The target was a DUF3168 domain-containing protein.

Target sequence: MRQECGSRSKEIDIFIEMSLLIGEHISSVLGLSAVVASKFGERIFPIVIPEGISQYPYIVYGGLSIQPDYTKDGAGQDNTQVQVTVVGKGASETIEMANEIRYKLEGVRAGYAKFTVNDCTVSSIDVEYLQEIDAYAVNIVFNFKTNDK

Starting binder sequence: DEEEKRLYREYKAQMKEYLKEVVRILMEMRKLDPDDPRFDELYRENKALVRKMVKLIAKFMYKYQKLEKRRRKGGHHDGDGDDEDDAARAAAQ

Structure prediction before any mutation:
């Protein structure tokens, strides 16, 4: 068991848990897509710890915000914003792959052991050229509506 | 091998520093009303940090790929230092 010595350790654990829970959804939905699997294989990573990877293209995801939407009973739906980034070598190919990721996640609902995903919308999409490594990144910000079980 | 271990250690150290800041910002945002102007400012800070973390991952993947490529071609790259210089410079950034 890791030591819990103050608020910083607790906060890091919360972020990791948040990323892993929504990551279960992202990995599950994208893993069911033959198109995604053929292009990305297993290269869909949480931002915290990627597995040792040497191939394009790949996907990295990380949490941006959590906004609880409490009901009067104190229980409610969370609005969780997550950035999903597709990294690839060609601009057009990377954009095309990002559109596929968007369509596979947008609007999808699913249930898991500890939470449900009730909706997924796109908040923004932008394209970056990573000059230092001559690669393209397409950043998609999703808003997931989730409930704890 | 030794170069890969050093690369991974440097990546982990920097990633942990970024992660600490992201978590701090997320915890502050949870305390605020979404209509609070401070909420939007923290969101933008967090988005910028996440973008930096993605770039760090991308740089790590790039450097790792170059090291693996060099190992596969061993005999053809003994005199070429340009890729290594670029990788070392990128790591310093």
């Amino acid at each position: 068991m890791r030591q819990e010595c103050g608020s910083r350790s607790k906060e890091i654990d919360i972020f990791i848990e948040m990323s892993l829970l929504i990551g279960e959804h992202i990995s599950s939905v994208l893993g069911l897509s033959a198109v995604v699997a053929s292009k990305f294989g297993e290269r869909i990573f949480p931002i915290v710890i990627p597995e040792g990877i040497s191939q394009y293209p790949y996907i990295v995801y990380g949490g941006l915000s959590i906004q609880p939407d409490y009901t009067k009973d104190g229980a409610g739906q969370d609005n969780t914003q997550v950035q999903v980034t597709v990294v690839g070598k060609g601009a057009s190919e990377t954009i095309e792959m990002a559109n596929e990721i968007r369509y596979k996640l947008e609007g999808v609902r699913a249930g898991y052991a500890k939470f449900t995903v009730n909706d997924c919308t796109v908040s923004s999409i932008d394209v970056e050229y990573l000059q230092e490594i001559d690669a393209y990144a397409v950043n998609i910000v999703f808003n997931f509506k989730t409930n704890d079980k | 091998d030794e170069e890969e271990k050093r690369l991974y250690r440097e990546y982990k150290a920097q990633m942990k520093e970024y992660l600490k800041e992201v978590v701090r910002i997320l915890m502050e945002m949870r305390k605020l009303d979404p209509d609070d102007p401070r909420f939007d400012e923290l969101y933008r800070e967090n988005k910028a940090l996440v973008r930096k973390m993605v770039k760090l991952i991308a740089k790590f993947m790039y450097k790792y790929q170059k090291l693996e490529k060099r190992r596969r071609k061993g005999g053809h790259h003994d005199g070429d230092g340009d890729d290594e210089d670029d990788a070392a410079r990128a790591a310093a950034q």

Nothing here was measured: every structure and every effect on binding is a computational prediction.

## Step 1: K31R

We begin in the binder's first helix, where K31 had no steady contact with the target. Computed against the starting design, K31R came out flat for binding. Arginine found no lasting partner either, so one positive side chain had simply replaced another. The starting sequence remained the working design.

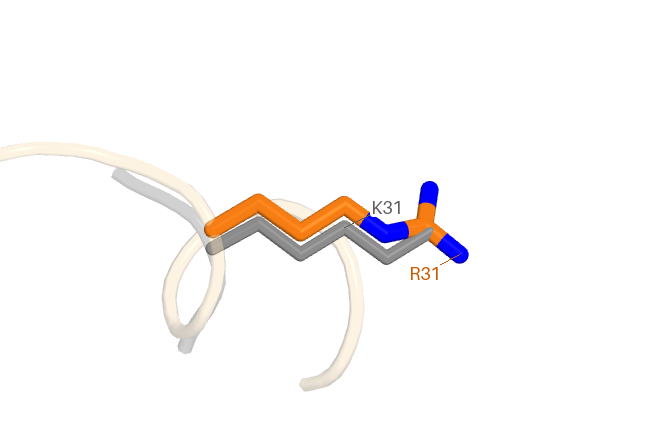
K31R, with no target residue near enough to draw; close-ups show the old side chain in gray, the new one in orange and target residues in blue. In every panel, a dashed line is a polar contact in that particular model; the text counts only contacts that most of the models share.

## Step 2: K47H and V50A

In the second helix, K47 only grazed target L64, Q83, S124 and V141, while V50 rested against L64 and Q83. With K47H and V50A, predicted recognition of the target was poorer than in the working design. The variant could not be placed reliably on the target. Alanine may have left a hollow beside L64, but histidine could also have been responsible.

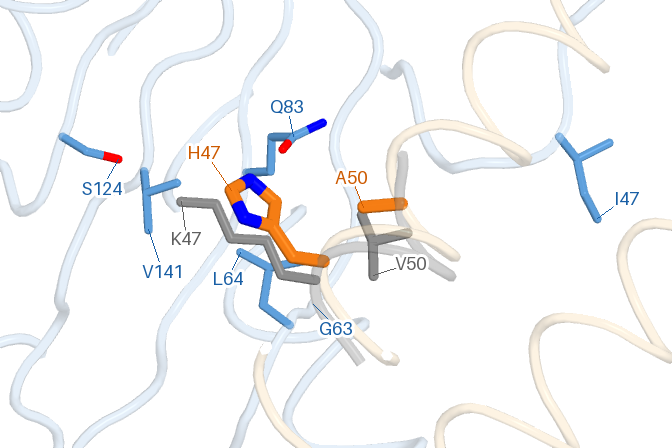
K47H and V50A, with target I47, G63, L64, Q83, S124 and V141.

## Step 3: V50A and E68F

V50A again shortened the side chain facing target L64 and Q83, this time alongside E68F, farther down the second helix, where the glutamate had no steady partner. The pair was judged likely detrimental to binding, and its placement was uncertain. Two setbacks sharing V50A suggested that the valine's bulk mattered, although that mutation was never tested alone.

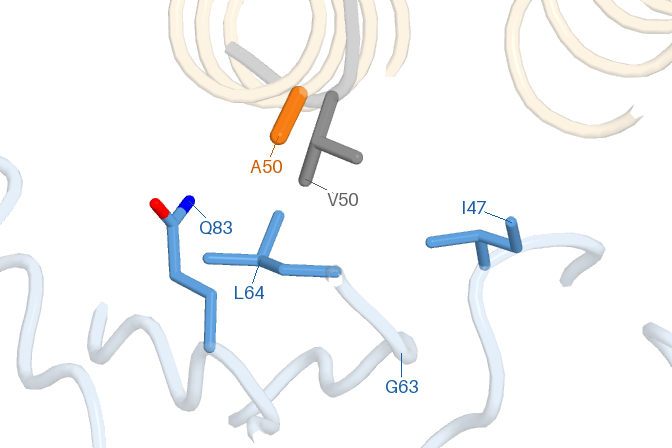
V50A, with target I47, G63, L64 and Q83.

## Step 4: L19Y and Y43N

L19, in the first helix, lay against target F15 and V48. Y43, in the second, touched L64, S65 and Q81 and hydrogen-bonded to Q81. Under L19Y and Y43N, predicted binding was impaired, and no dependable arrangement emerged. Tyrosine might have crowded the leucine's site, or asparagine might have been too short to replace the ring's contacts.

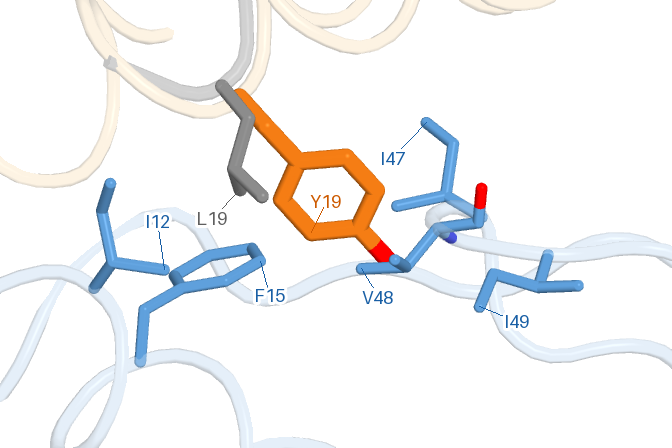
L19Y, laid onto the earlier design's pose, with target I12, F15, I47, V48 and I49.

## Step 5: V22R

V22 sat in the first helix against the ring of target F15. For V22R, the prediction was a setback, with no trustworthy model of the complex. A long, charged arginine was probably a poor substitute for a compact hydrophobic group beside that ring.

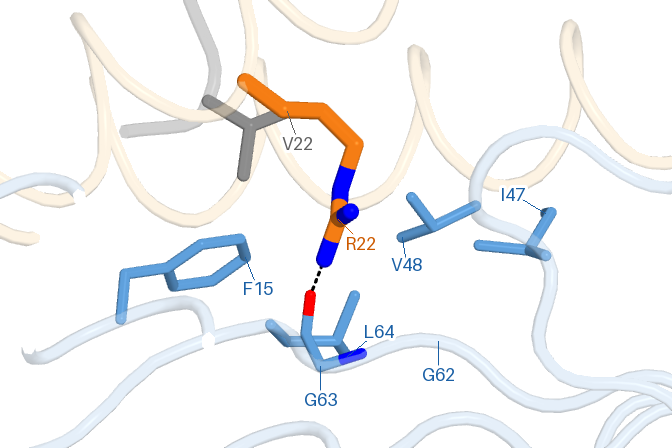
V22R, with target F15, I47, V48, G62, G63 and L64.

## Step 6: V23G

Next door, V23 touched E11, I12 and F15 on a target helix. Computed against the working design, V23G was positive for binding, and it was carried forward.

Glycine itself only brushed E11, and binder M61 lost target F45. However, binder M15 now reached target I47, K20 reached I12, and M53 reached F15. Glycine usually costs a helix some stability, but removing the side chain may have let the surrounding surfaces fit together better.

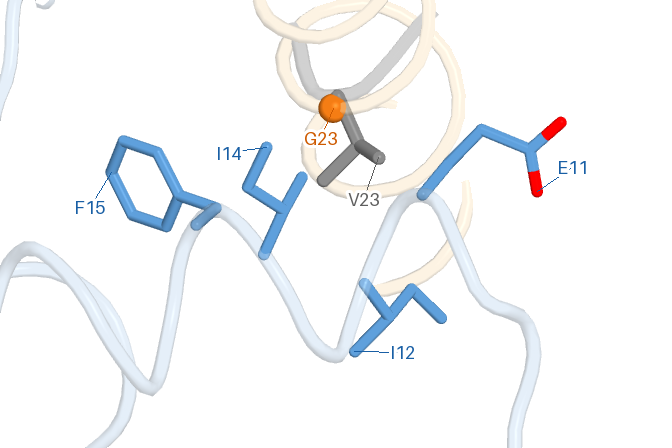
V23G, with target E11, I12, I14 and F15.

## Step 7: V54F

V54, midway along the second helix, met T85 on a target strand. In the V54F variant, predicted recognition was poorer than in the working design, and the binder had no convincing position. A flat sheet offers little room for extra bulk, so the ring may have pushed the helix away.

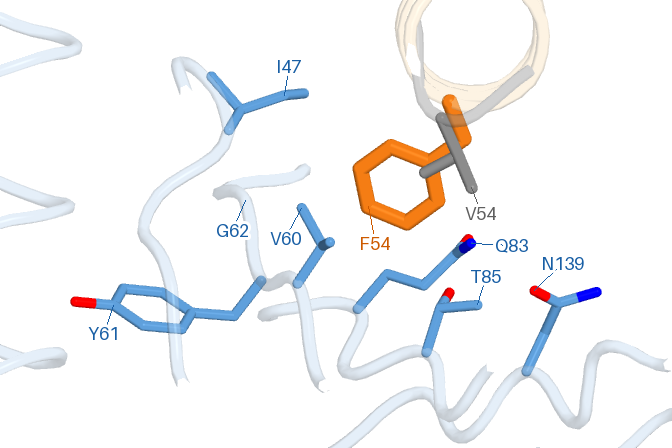
V54F, with target I47, V60, Y61, G62, Q83, T85 and N139.

## Step 8: M27V

In the first helix, M27 stretched across target K10, E11 and I14. M27V was predicted to be roughly neutral for binding, and it was not kept. Valine retained only a faint touch on I14, suggesting that the methionine's wider reach contributed little.

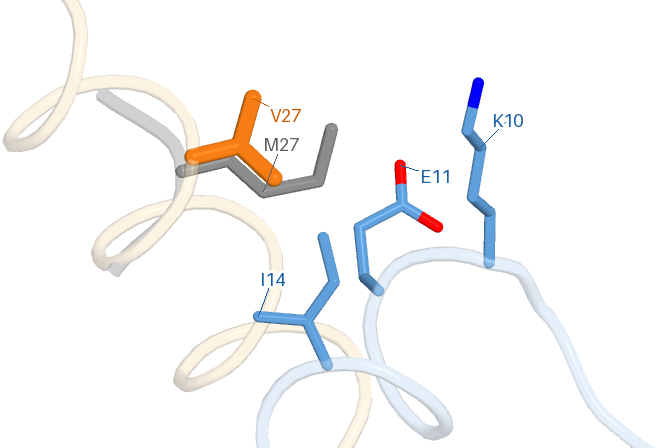
M27V, with target K10, E11 and I14.

## Step 9: G23I

G23I put a branched side chain back where glycine just skimmed target E11. Modelled binding was impaired, and the complex could not be predicted with confidence. Both valine and isoleucine had now fared worse than glycine, which fitted the idea that space here was tight.

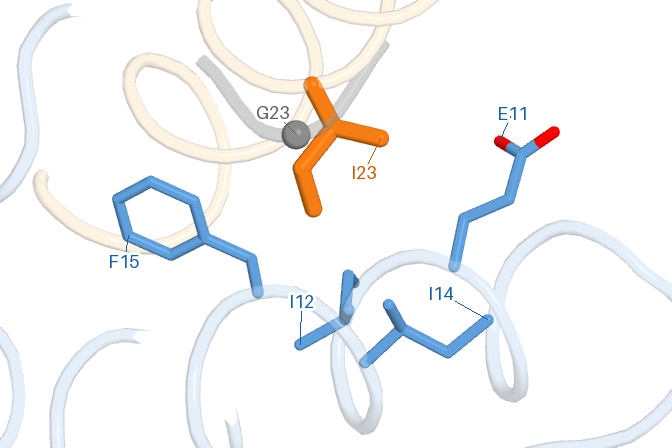
G23I, with target E11, I12, I14 and F15.

## Step 10: M61N and Y62N

Later in the second helix, M61 contacted target I53 and Y58, and Y62 leaned on I133. The computed verdict on M61N with Y62N was a large setback, without a reliable bound structure. Short, polar asparagines probably covered these hydrophobic partners poorly, though the two mutations' effects could not be separated.

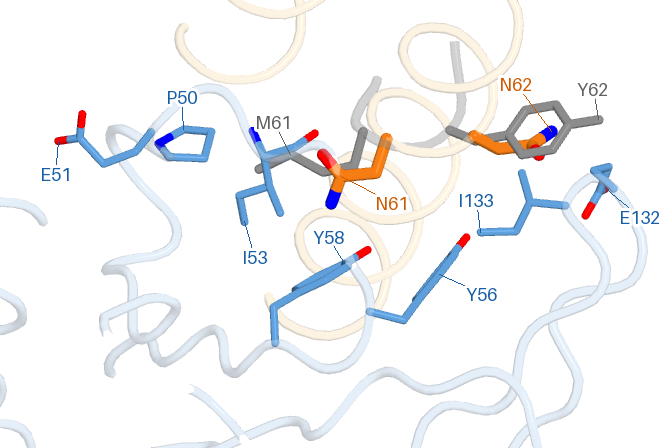
M61N and Y62N, laid onto the earlier design's pose, with target P50, E51, I53, Y56, Y58, E132 and I133.

## Step 11: L19S and G23M

Back in the first helix, L19 touched target I12, F15 and V48, while G23 lightly met E11. L19S with G23M was computed to be negative for binding.

Serine kept just a trace of contact with V48, and methionine reached F15 and I16. Among other shifts, binder M27 gained target F15 and R51 formed a salt bridge with E128, but K20 lost I12, V22 lost F15 and L26 lost M18. Either losing the leucine or filling the space at 23 could have unsettled the helix.

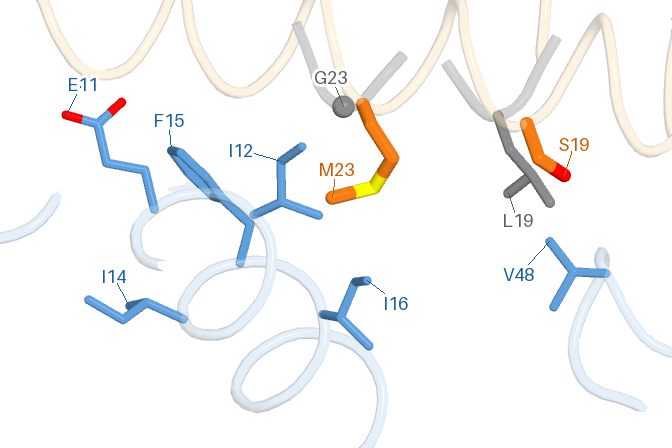
L19S and G23M, with target E11, I12, I14, F15, I16 and V48.

## Step 12: M15H and K47I

Binder M15, in the first helix, touched I47 in a target loop. Binder K47, in the second, still only grazed L64, Q83, S124 and V141. With M15H and K47I, predicted recognition was greatly improved, and both entered the working design.

Histidine hydrogen-bonded to the backbone of target I47 and lay against V48 and I49, while the new isoleucine settled on L64. Binder Y8 and L56 gained target I49, and I57 gained V48 as L19 lost it. The hydrogen bond may have anchored the loop, and isoleucine plausibly suited L64 better than lysine had. Neither mutation could take the credit alone.

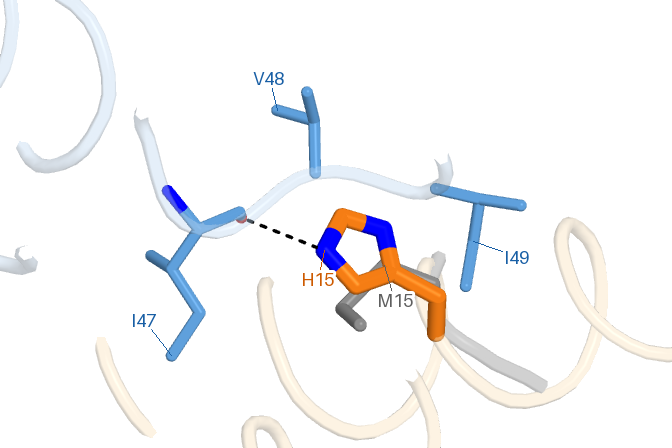
M15H, with target I47, V48 and I49.

## Step 13: I57D

I57, in the second helix, nestled among target I47, V48, P50 and V60. I57D was predicted to be strongly detrimental to binding.

Aspartate touched only I49. Binder Y8 shifted to target P50 and a hydrogen bond with the I49 backbone, and Y11 gained V48, but H15 lost I49 and L19 lost I12. The likely problem was a charge placed in a hydrophobic cluster, with little to compensate for its lost water.

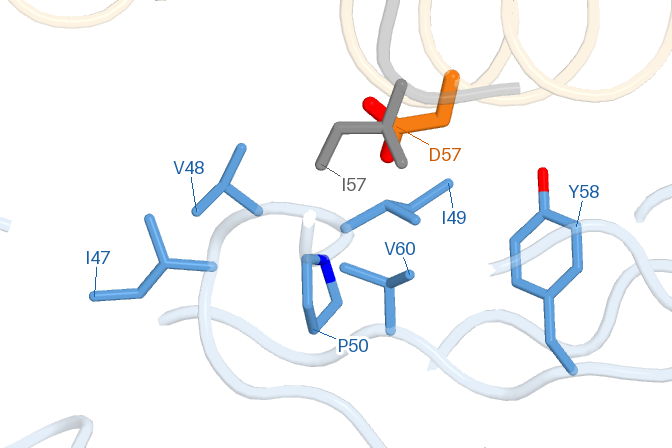
I57D, with target I47, V48, I49, P50, Y58 and V60.

## Step 14: Y11M

Y11, early in the first helix, lay against target I49. Under Y11M, predicted binding was impaired. Methionine touched P50 instead. Binder H15 gained P50 and L19 regained V48, but Y8 and H15 both lost I49, and V54 lost target I47. The broad tyrosine ring may have held this loop in place better than a flexible chain could.

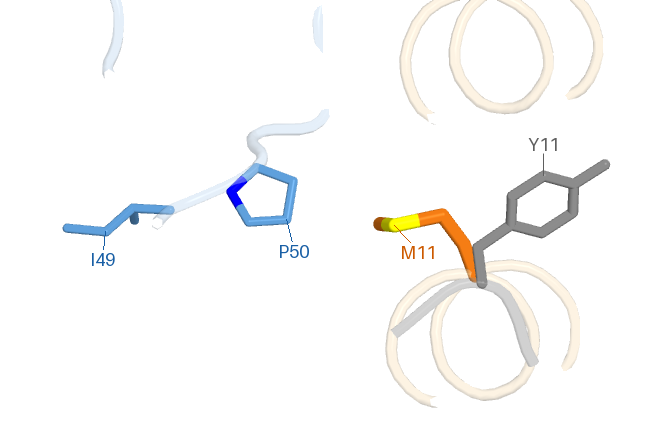
Y11M, with target I49 and P50.

## Step 15: Q65H

Toward the end of the second helix, Q65 touched S54 in the same target loop. Q65H amounted to a predicted setback. Histidine made no steady contact, while binder L19 lost target I12 and M53 lost F15. Glutamine's flexible reach may have suited S54 better, though that did not explain the distant losses.

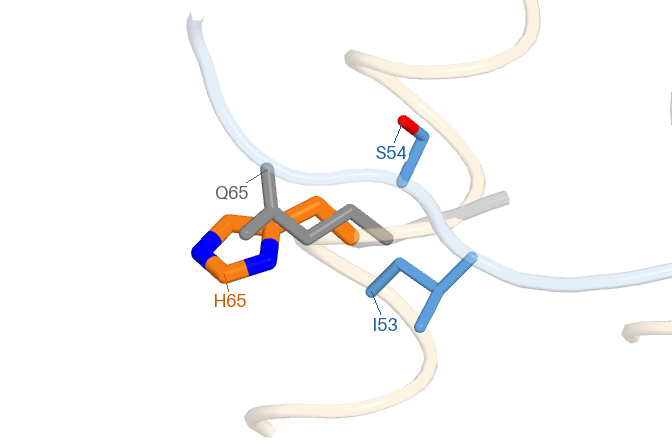
Q65H, with target I53 and S54.

## Step 16: M61V

By now, M61 in the second helix contacted target F45, P50, I53 and Y58. Computed against the working design, M61V was positive for binding, and it was kept.

Valine retained only I53 and Y58, so added contact could not explain the gain. Perhaps a compact, less flexible side chain fitted more easily. Unlike the asparagine in step 10, it also kept the site hydrophobic.

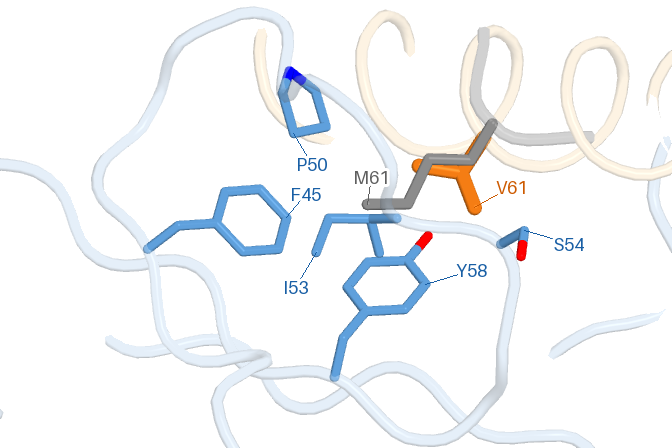
M61V, with target F45, P50, I53, S54 and Y58.

## Step 17: L26Q

L26, in the first helix, rested on target F15 and M18. In the L26Q variant, predicted recognition was far poorer than in the working design, and no credible placement was found. Glutamine is similar in size to leucine, so the likelier cause was its polar amide facing a hydrophobic patch.

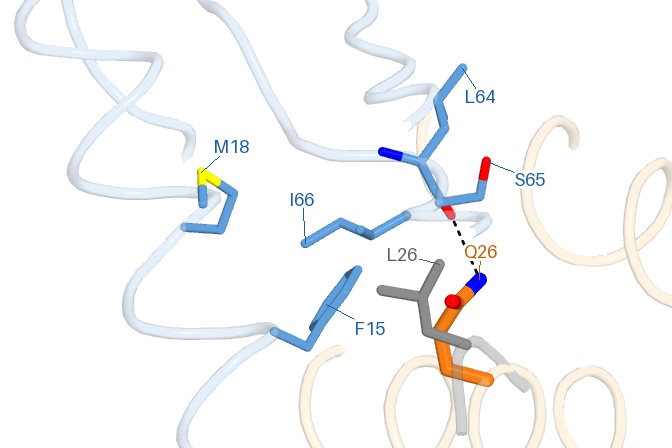
L26Q, with target F15, M18, L64, S65 and I66.

## Step 18: K31R

K31R returned on the updated working design, where this first-helix lysine still had no steady partner. It was again predicted to be about neutral for binding, and it was not adopted. Arginine formed no lasting contact, consistent with a position outside the interface.

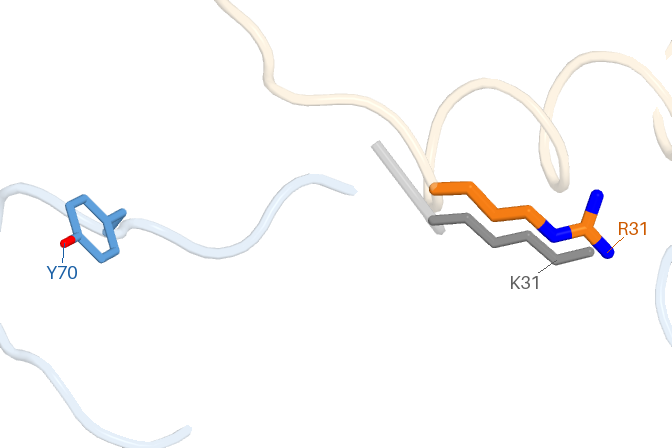
K31R, with target Y70.

## The resulting design

The best design was the one reached at step 16, carrying M15H, V23G, K47I and M61V. Its predicted binding was far better than the starting design's, and its interface was modelled with confidence.

Final binder sequence: DEEEKRLYREYKAQHKEYLKEVGRILMEMRKLDPDDPRFDELYRENIALVRKMVKLIAKFVYKYQKLEKRRRKGGHHDGDGDDEDDAARAAAQ

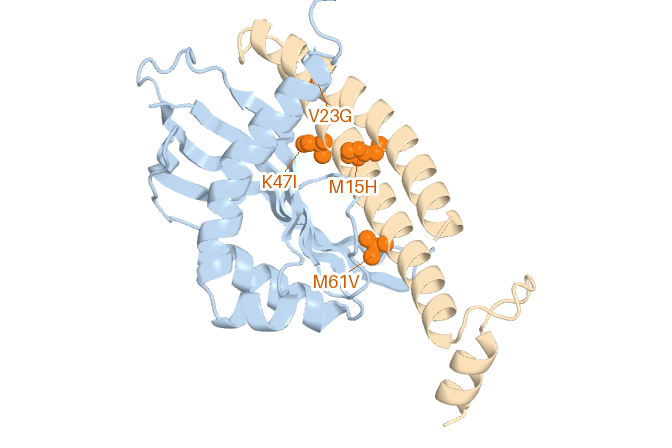
The whole final complex, with the target in pale blue, the binder in pale orange and side chains that differ from the start as orange spheres.

## What this target wants

The predictions favored a close, largely hydrophobic fit across three parts of the target.

Along the target loop from I47 to S54, they favored hydrophobic isoleucine at binder 57, tyrosine at 11, compact valine at 61 and glutamine at 65. Histidine at 15 supplied a hydrogen bond to the loop's backbone, although its benefit was seen only together with isoleucine at 47.

Against the target helix bearing F15 and M18, they favored nonpolar side chains at binder 22 and 26, probably also at 19, and the empty space of glycine at 23. Binder 27 tolerated shortening, and 31 accepted lysine or arginine.

Across the target's sheet, they favored valine over a bulky ring at binder 54 and, less certainly, valine at 50 and isoleucine at 47 beside L64. Binder Y43 and Y62 also made contacts, but were only changed in pairs. The salt bridges from binder R51, K55 and K59 to target D126, E128 and E132 were present in both the starting and final designs, though never tested.

Above all, the predictions argued against charged or polar groups at binder 22, 26 and 57, and against extra bulk at 23 and 54.